Here is an awkward patch of protein to grip: a strand with open backbone positions, two neighbouring tryptophans, a glycine-rich loop, and several positive charges scattered among them. A binder has to satisfy greasy, polar and charged neighbours within a few residues of each other. The patch belongs to a bacterial DUF3253 domain-containing protein, and the binder is a nanobody. Every structure and every binding outcome described here is computed; none has been measured.

Target sequence: MPDDKIEIENINTPGRAGRVNRGKYLAMRDALLAVLPDRAPGLTVADAKQALLPRLPEELFPGGSTAGWWLKAVQLDLEAKGRIRRAALKPLHLYRVAD
Starting nanobody: QVQLQESGGGLVQAGDSLRLSCAASGRIGRIISMGWFRQAPGKEREFVAASDTTTSYADSVKGRFTISRNNAKNTVYLQMNSLKPEDTAVYYCVAEVALYDDSGRYWDVSAYWGQGTQVTVSS

Modelled complex:
């Protein structure tokens, strides 16, 4: 069977895995990684969302629909994989782990 | 696992209104979004409207169509005003849903589609 799904983790719920649409996940991941700075403290989640919306393919996120849910799903997966981190500020900030 | 049933389509004249409904039933899980796509003869399926934490509309229907939801009934509505012949299409309900598998250890996000309801707008 063609694999149109990708497995994701959630840093808050170790041991539970999700399976989500591969195309939508990758598009959101690439958009988020493109806008996040590579050093603390990074961007607030709200500012990251605003910056990434124009980068999302319209056919996958028509009118920006569902972008909030997918951003959170991708954030929690990338945190679990150690690719992004939180800076403990109010409000919360996100940044990429430097290459 | 999720069944979607559209209703409310029909034949109307230009300028008329119609209200479409779509009810979700079965093993619903958590609904991420509900929305509408349409497909006119010989054309690709196109986005119309979606409801998640906000609402989104295709440019061609903004100001004329309104999406709303009744979460207690797992039902989405599309109020279509000032209908034009260009709105003629089969209208499909879609829901993006998160479900746990039978074991409860894994969850899956999938899109489910209704069978569609015909809307025909004559001039």
């Amino acid at each position: 069977m063609p694999d149109d799904k990708i497995e994701i983790e959630n840093i808050n719920t170790p041991g539970r895995a999700g399976r989500v649409n591969r195309g939508k996940y990758l598009a959101m991941r690439d958009a988020l990684l493109a806008v996040l700075p590579d050093r603390a403290p990074g961007l607030t989640v709200a500012d990251a969302k605003q910056a990434l919306l124009p980068r999302l393919p319209e056919e996958l996120f028509p009118g920006g629909s569902t972008a909030g849910w997918w951003l959170k799903a991708v954030q929690l997966d990338l945190e679990a994989k150690g690719r992004i981190r939180r800076a403990a500020l109010k409000p919360l900030h996100l940044y990429r782990v430097a290459d | 696992q999720v069944q979607l049933q559209e209703s409310g389509g029909g034949l109307v004249q230009a300028g008329d209104s119609l209200r479409l409904s779509c009810a979700a039933s079965g093993r619903i899980g958590r609904i991420i979004s509900m929305g509408w796509f349409r497909q006119a003869p010989g054309k690709e399926r196109e986005f119309v409207a979606a409801s998640d934490t906000t609402t989104s509309y295709a440019d061609s229907v903004k100001g004329r169509f309104t999406i709303s939801r009744n979460n207690a009934k797992n039902t989405v509505y599309l109020q279509m005003n000032s209908l034009k012949p260009e709105d003629t299409a089969v209208y499909y309900c879609v829901a993006e849903v998160a479900l746990y598998d039978d074991s409860g250890r894994y969850w899956d996000v999938s899109a489910y589609w209704g069978q569609g309801t015909q809307v025909t707008v004559s001039s």

Residues are numbered sequentially along each chain, not by an antibody scheme. On the target, the strand residues are K5, I8 and A17 to N21, the tryptophans are W69 and W70, the loop runs from P62 to T66, and K24 adds another positive charge. The nanobody meets them mostly through CDR3, its longest loop. Each round mutates the parent, meaning the best design so far, and a variant predicted to bind better becomes the next parent.

## Round 1: I32L/V109D

Does the I32L/V109D substitution tend to improve or spoil binding to the target? In the parent, I32 in CDR1 rests against target W69. V109 in CDR3 pairs backbone to backbone with R19, makes another backbone hydrogen bond to K5, and nestles its side chain against V20 and W69.

It tends to spoil it, and by a large predicted margin. The model finds no reliable placement for the variant, so there are no new contacts to read. A likely factor is the aspartate, which puts a negative charge where a greasy side chain met V20 and W69, though the two mutations can't be separated. The parent stays.

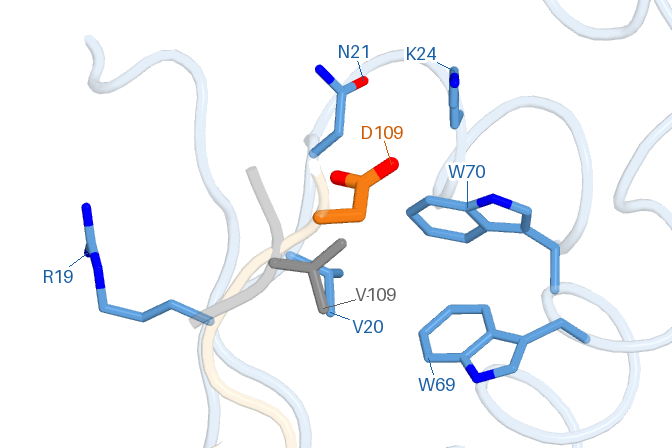
V109D close up, with the old side chain in gray, the new one in orange, and target residues including V20, K24 and W69 in blue. Dashes in these pictures mark polar contacts in a single prediction; only those that persist from model to model count as bonds in the text.

## Round 2: D108Y/V109Q

Would D108Y/V109Q leave the nanobody binding any differently from the parent? D108 forms a salt bridge with target K5, and V109 has the backbone bonds and greasy contacts just described.

Yes, more strongly, according to the prediction. Y108 gives up the salt bridge and lies against R19 instead. Q109 keeps all of valine's contacts, reaches W70 as well, and hydrogen-bonds through its side chain to the backbone of N21. Elsewhere, W107 loses its contact with A17 and S110 its hydrogen bond to K5. The gain plausibly owes something to glutamine being both long and polar, but the mutations came as a pair. This variant becomes the parent.

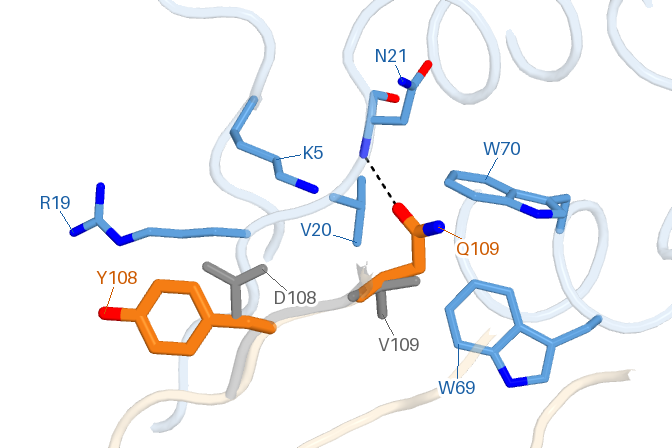
V109Q and D108Y close up, with target residues K5, R19, N21 and W70 among those drawn.

## Round 3: Y108E

Relative to the parent, would Y108E be expected to raise or lower binding? Y108 leans on target R19 and makes no contact with K5.

Raise it, most likely. E108 still lies along R19 and now forms a salt bridge with K5, while G104 gains a backbone hydrogen bond to R16. With only one mutation made, the inference is fairly direct: a negative side chain suits a spot beside two positive ones. E108 is carried forward.

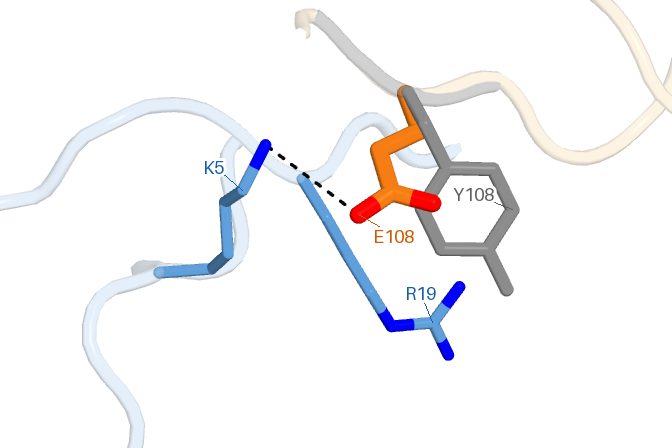
Y108E close up, beside target K5 and R19.

## Round 4: R105N/E108D

Is predicted binding gained or reduced with R105N/E108D? R105 pairs with target A17 through its backbone, and E108 holds K5 and lies along R19.

Reduced, and heavily. N105 trades the backbone pairing for hydrogen bonds to N10 and T13, while D108 keeps the K5 salt bridge but loses R19. Y106 and W107 also lose greasy contacts, with A17 and I8 respectively. Several new contacts appear, including a salt bridge from D101 to R16, yet they don't seem to compensate. Aspartate's shorter side chain may explain the loss of R19; which mutation does more harm is unclear. The parent is unchanged.

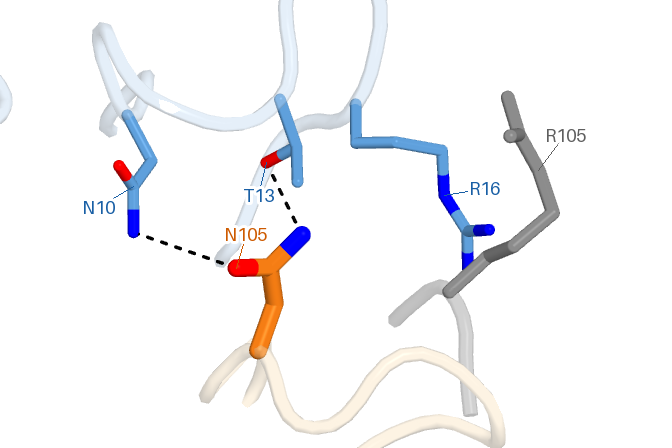
R105N close up, the old binder laid onto the new pose, with target N10, T13 and R16.

## Round 5: S33P/R105Y

How does S33P/R105Y change affinity for the target? S33 in CDR1 only grazes target T66, while R105 contributes its backbone pairing with A17.

It probably lowers it, by a lot. The variant has no dependable modelled pose, so the contacts can't say why. Proline's stiff backbone is one possible culprit, but tyrosine arrived with it. The parent stays as it was.

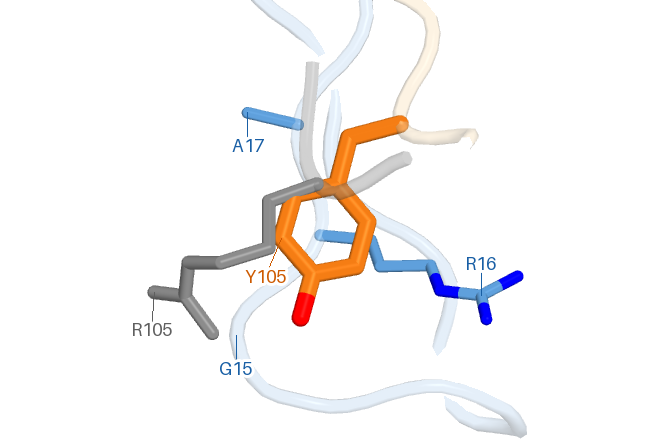
R105Y close up, the variant laid onto the earlier design's pose, with target G15, R16 and A17.

## Round 6: V97T/A111D

Does V97T/A111D tend to improve or spoil binding? Neither V97 nor A111, both in CDR3, has a lasting contact with the target in the parent.

It tends to improve it, the model suggests. D111 now forms a salt bridge with target K24, while T97 still touches nothing consistently. G104 loses its backbone bond to R16. The new pairing of opposite charges is the obvious candidate for the gain, though V97T can't be ruled out as a contributor. Both mutations pass into the new parent, where E108 now bridges to both K5 and R19.

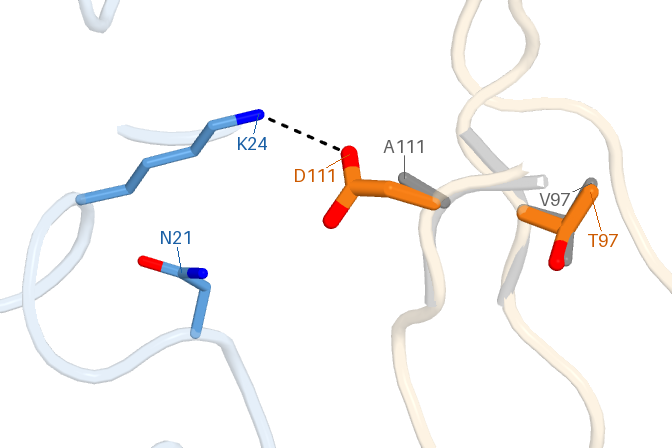
A111D and V97T close up, with target N21 and K24.

## Round 7: E108D/Q109V

Would E108D/Q109V bind any differently from the parent? E108 contacts and salt-bridges both K5 and R19. Q109 has its backbone bonds, its contacts with V20, W69 and W70, and its side-chain bond to the backbone of N21.

Yes, more weakly, by prediction. D108 holds on to R19 but lets go of K5, and V109 loses both W70 and the N21 bond. The salt bridge from D111 to K24 disappears too. Both replacements are shorter, and valine can't hydrogen-bond through its side chain, which fits the lost contacts. The parent holds.

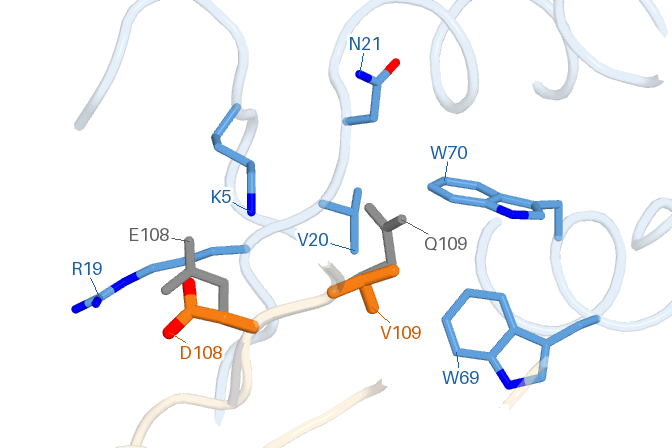
Q109V and E108D close up, with target K5, R19, N21 and W70 among those drawn.

## Round 8: E96H/G104S

Would E96H/G104S be expected to raise or lower binding? E96 in CDR3 forms a salt bridge with target K24 and a hydrogen bond to W70; G104 just brushes R16.

Lower it, most likely, and by a large margin. H96 makes only glancing contact with K24 and T66, and S104 makes no stable contact. Y106 picks up E7 and R19, but W107 loses A17 and E108 its salt bridge to R19. Histidine lacks glutamate's negative charge, a plausible reason for the weaker hold on K24, although G104S may share the blame. The parent is kept.

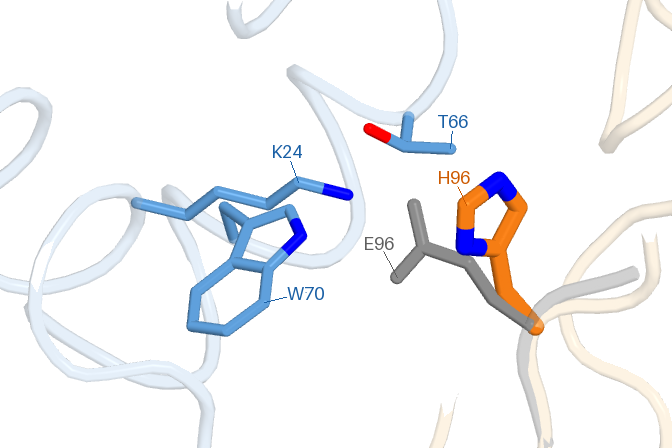
E96H close up, with target K24, T66 and W70.

## Round 9: S33Y

Is predicted binding gained or reduced with S33Y? The small S33 side chain only skims target T66.

Reduced. Y33 does settle firmly against T66, and F37 gains contact with P62. But S56 loses its hydrogen bond to the backbone of G63, and E108 loses its contact with K5 and its salt bridge to R19. The bulk of tyrosine may gain one contact at the expense of better ones. S33 remains.

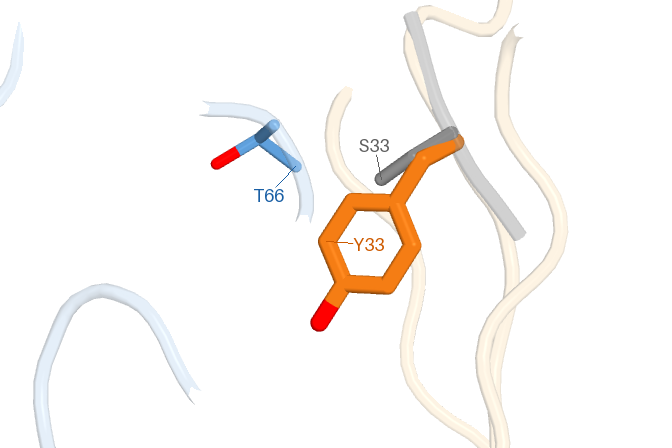
S33Y close up, beside target T66.

## Round 10: Q109F

How does Q109F change affinity? Q109 combines backbone bonds, contact with V20 and both tryptophans, and a side-chain bond to the backbone of N21.

It probably lowers it, heavily. F109 keeps everything except the N21 bond, which its side chain has no polar group to make. Farther off, E96 loses its bond to W70, W107 its contact with A17, and E108 its contact with K5. As a lone mutation, this suggests that greasy contact isn't enough here. Q109 stays in the parent.

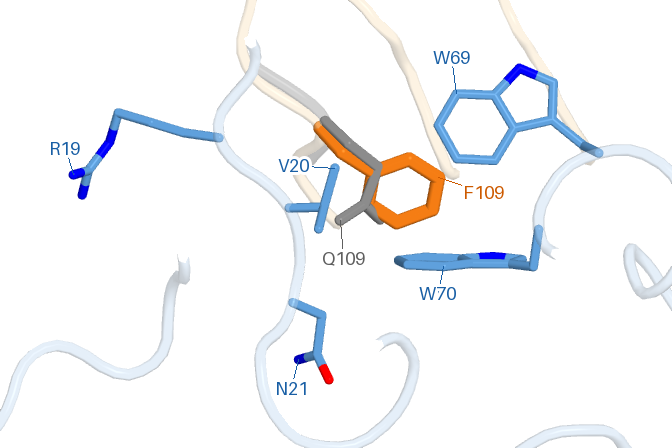
Q109F close up, with target V20, N21, W69 and W70 among those drawn.

## Round 11: R105L/S110T

Does R105L/S110T tend to improve or spoil binding? R105 pairs with A17 through its backbone, and S110 hydrogen-bonds to K5.

It seems to do neither; the prediction is about level. L105 keeps the backbone pairing and T110 keeps the bond to K5. That makes sense, since threonine retains serine's hydroxyl group and the contact at 105 doesn't depend on the side chain. With no predicted gain, the parent is retained.

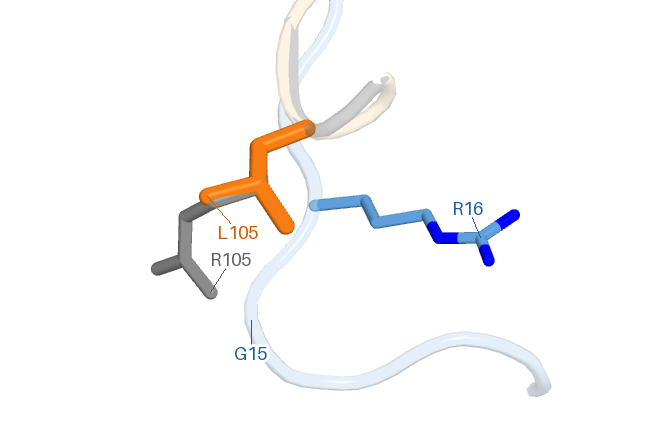
R105L close up, near target G15 and R16.

## Round 12: E108D/S110D

Would E108D/S110D leave binding any different? E108 grips K5 and R19, and S110 bonds to K5.

Yes, much more weakly, the model predicts. D110 forms its own salt bridge with K5, but D108 now merely brushes R19. R105 and W107 both lose their backbone pairing with A17. Moving the negative charge along the chain doesn't seem to replace a longer acid at 108, though the mutations aren't isolated. The parent stands.

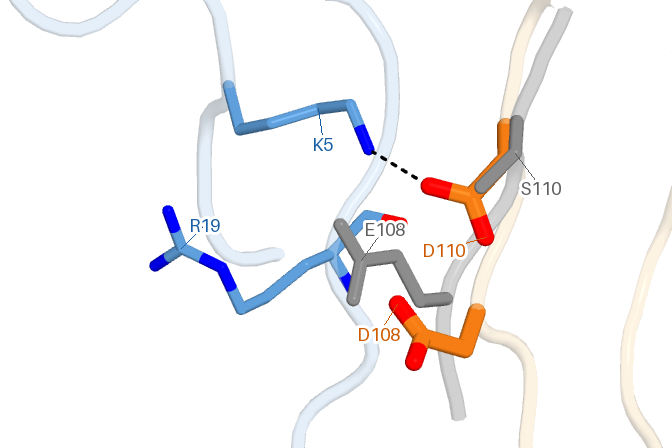
E108D and S110D close up, with target K5 and R19.

## Round 13: I32L/Y106Q

Would I32L/Y106Q be expected to raise or lower binding? I32 sits against W69, and Y106 in CDR3 against A17.

Lower it, most likely, and by a lot. L32 keeps its contact with W69, whereas Q106 only brushes E7 and A17. E108 loses contact with K5, and S110 its bond there. Losing tyrosine's aromatic ring looks the likelier problem, but that is an inference from a pair. The parent is unaltered.

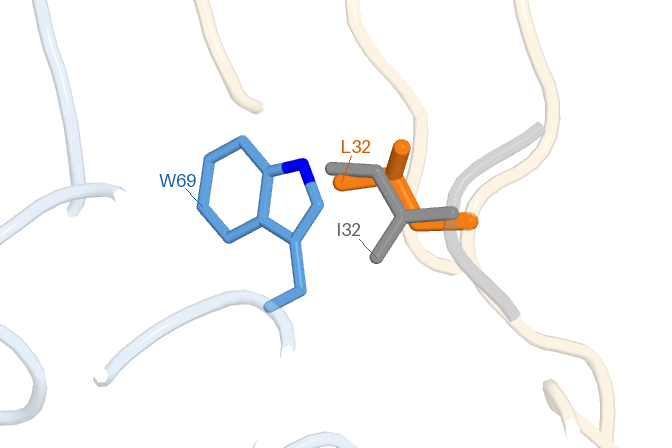
I32L close up, against target W69.

## Round 14: S33L/E108D

Is predicted binding gained or reduced with S33L/E108D? S33 skims T66, and E108 both contacts and salt-bridges K5 and R19.

Reduced, by a wide margin. L33 now sits snugly against T66, and D108 keeps both salt bridges but not the closer side-chain contact. I32, D52 and E96 each gain a contact, while R105 and W107 lose their backbone pairing with A17. That lost pairing may outweigh the gains; the contacts don't show which mutation causes it. The parent carries on.

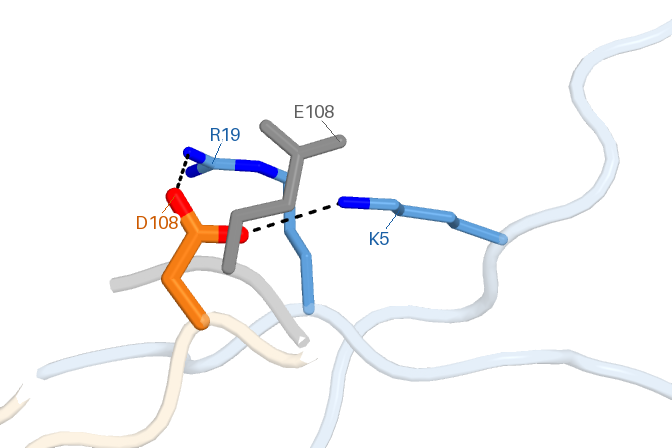
E108D close up, with target K5 and R19.

## Round 15: I32V/E96Q

How does I32V/E96Q change affinity? I32 covers W69, and E96 salt-bridges K24 and hydrogen-bonds to W70.

It probably lowers it, severely. No trustworthy pose emerges, so there are no contacts to compare. Glutamine is close to glutamate in size but has no charge to offer K24, which may matter; valine's smaller side chain could also contribute. The parent is kept.

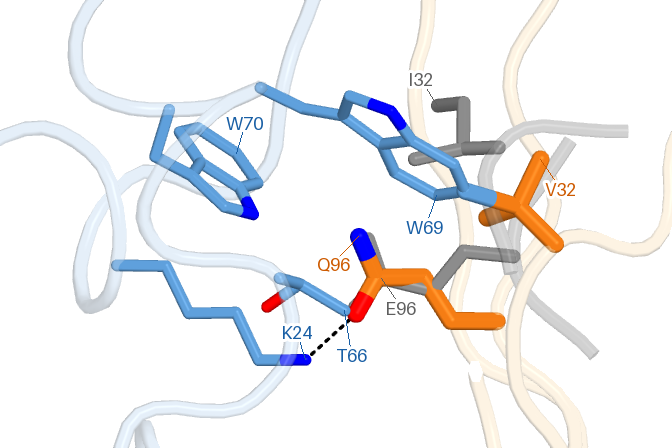
E96Q and I32V close up, with target K24, T66, W69 and W70.

## Round 16: E96H/R105N

Does E96H/R105N tend to improve or spoil binding? E96 has its links to K24 and W70, and R105 its backbone pairing with A17.

It tends to spoil it, with a large predicted drop. H96 manages a hydrogen bond to K24 and leans on T66, while N105 bonds to N10 and T13. But both R105's and W107's backbone pairing with A17 are gone. Y106 shifts from A17 to I8 and V20. Losing the strand pairing is a reasonable explanation, shared between two mutations. The parent persists.

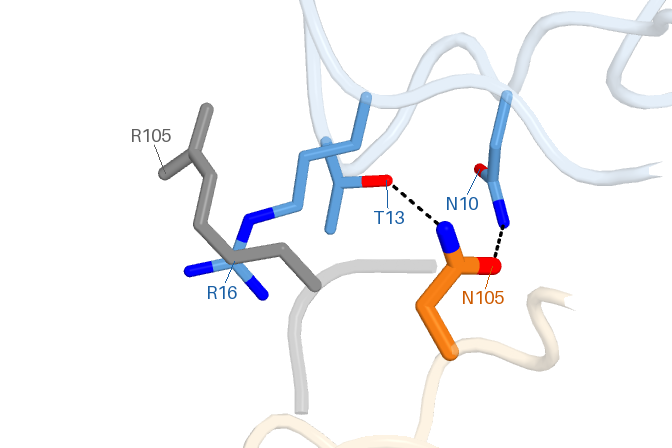
R105N close up, the old binder laid onto the new pose, with target N10, T13 and R16.

## Round 17: D52I/Y106H

Would D52I/Y106H bind any differently? D52 in CDR2 hydrogen-bonds through its side chain to the backbone of T66, and Y106 rests against A17.

Yes, more weakly, by prediction. I52 touches S65 but can't make the polar bond, H106 only grazes A17, and W107 loses A17 as well. F37 gains P62. The lost hydrogen bond is a plausible cause, but not an isolated one. The parent remains.

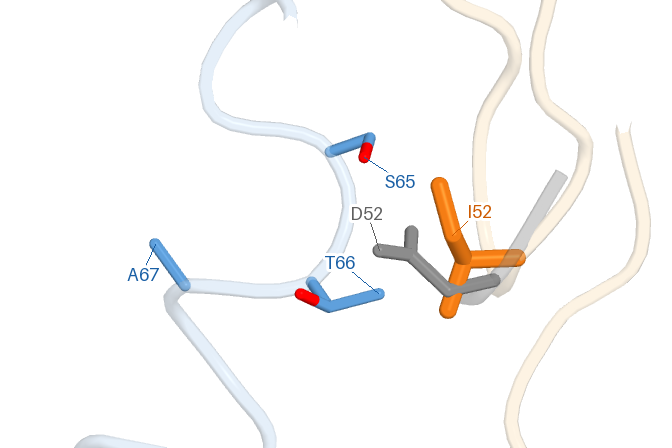
D52I close up, with target S65, T66 and A67.

## What this target wants from a binder

The best design is the parent set in round 6. It differs from the start by V97T, D108E, V109Q and A111D, and is predicted to bind far better.

Final nanobody: QVQLQESGGGLVQAGDSLRLSCAASGRIGRIISMGWFRQAPGKEREFVAASDTTTSYADSVKGRFTISRNNAKNTVYLQMNSLKPEDTAVYYCVAETALYDDSGRYWEQSDYWGQGTQVTVSS

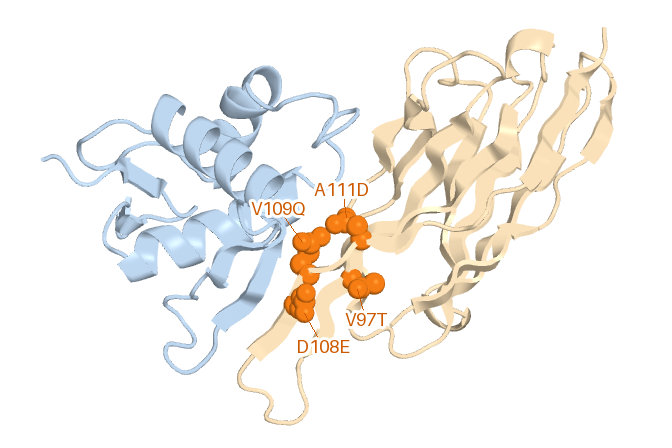
The whole final complex, target in pale blue and binder in pale orange, with the side chains that differ from the start as orange spheres.

The predictions favor a CDR3 that pairs with the target's strand and places acids near its positive charges. At 108, glutamate beats tyrosine in a clean comparison and serves K5 and R19 together. Aspartate there loses in every later round, though always with a partner mutation. At 109, a long polar side chain that also tolerates greasy neighbours looks best: phenylalanine alone loses heavily, and valine and aspartate fare poorly in pairs.

Glutamate at 96 appears valuable for K24 and W70, since histidine and glutamine both lose, but never on their own. Aspartate at 111 likely helps with K24, with V97T as an untested companion.

W107 is never mutated, yet it touches more of the target than any other binder residue, so it's sensible to protect. Its neighbour Y106 seems to need its aromatic bulk against A17. Position 105 matters mainly for its backbone: leucine is tolerated, while asparagine and tyrosine appear in losing pairs. At 110, a small hydroxyl side chain suits K5.

In the supporting loops, keep 33 small, as tyrosine alone does harm there, and keep isoleucine at 32 against W69 and aspartate at 52 near T66, with less certainty. Above all, avoid buying a new contact at the edge with the loss of strand pairing or charge pairing at the center.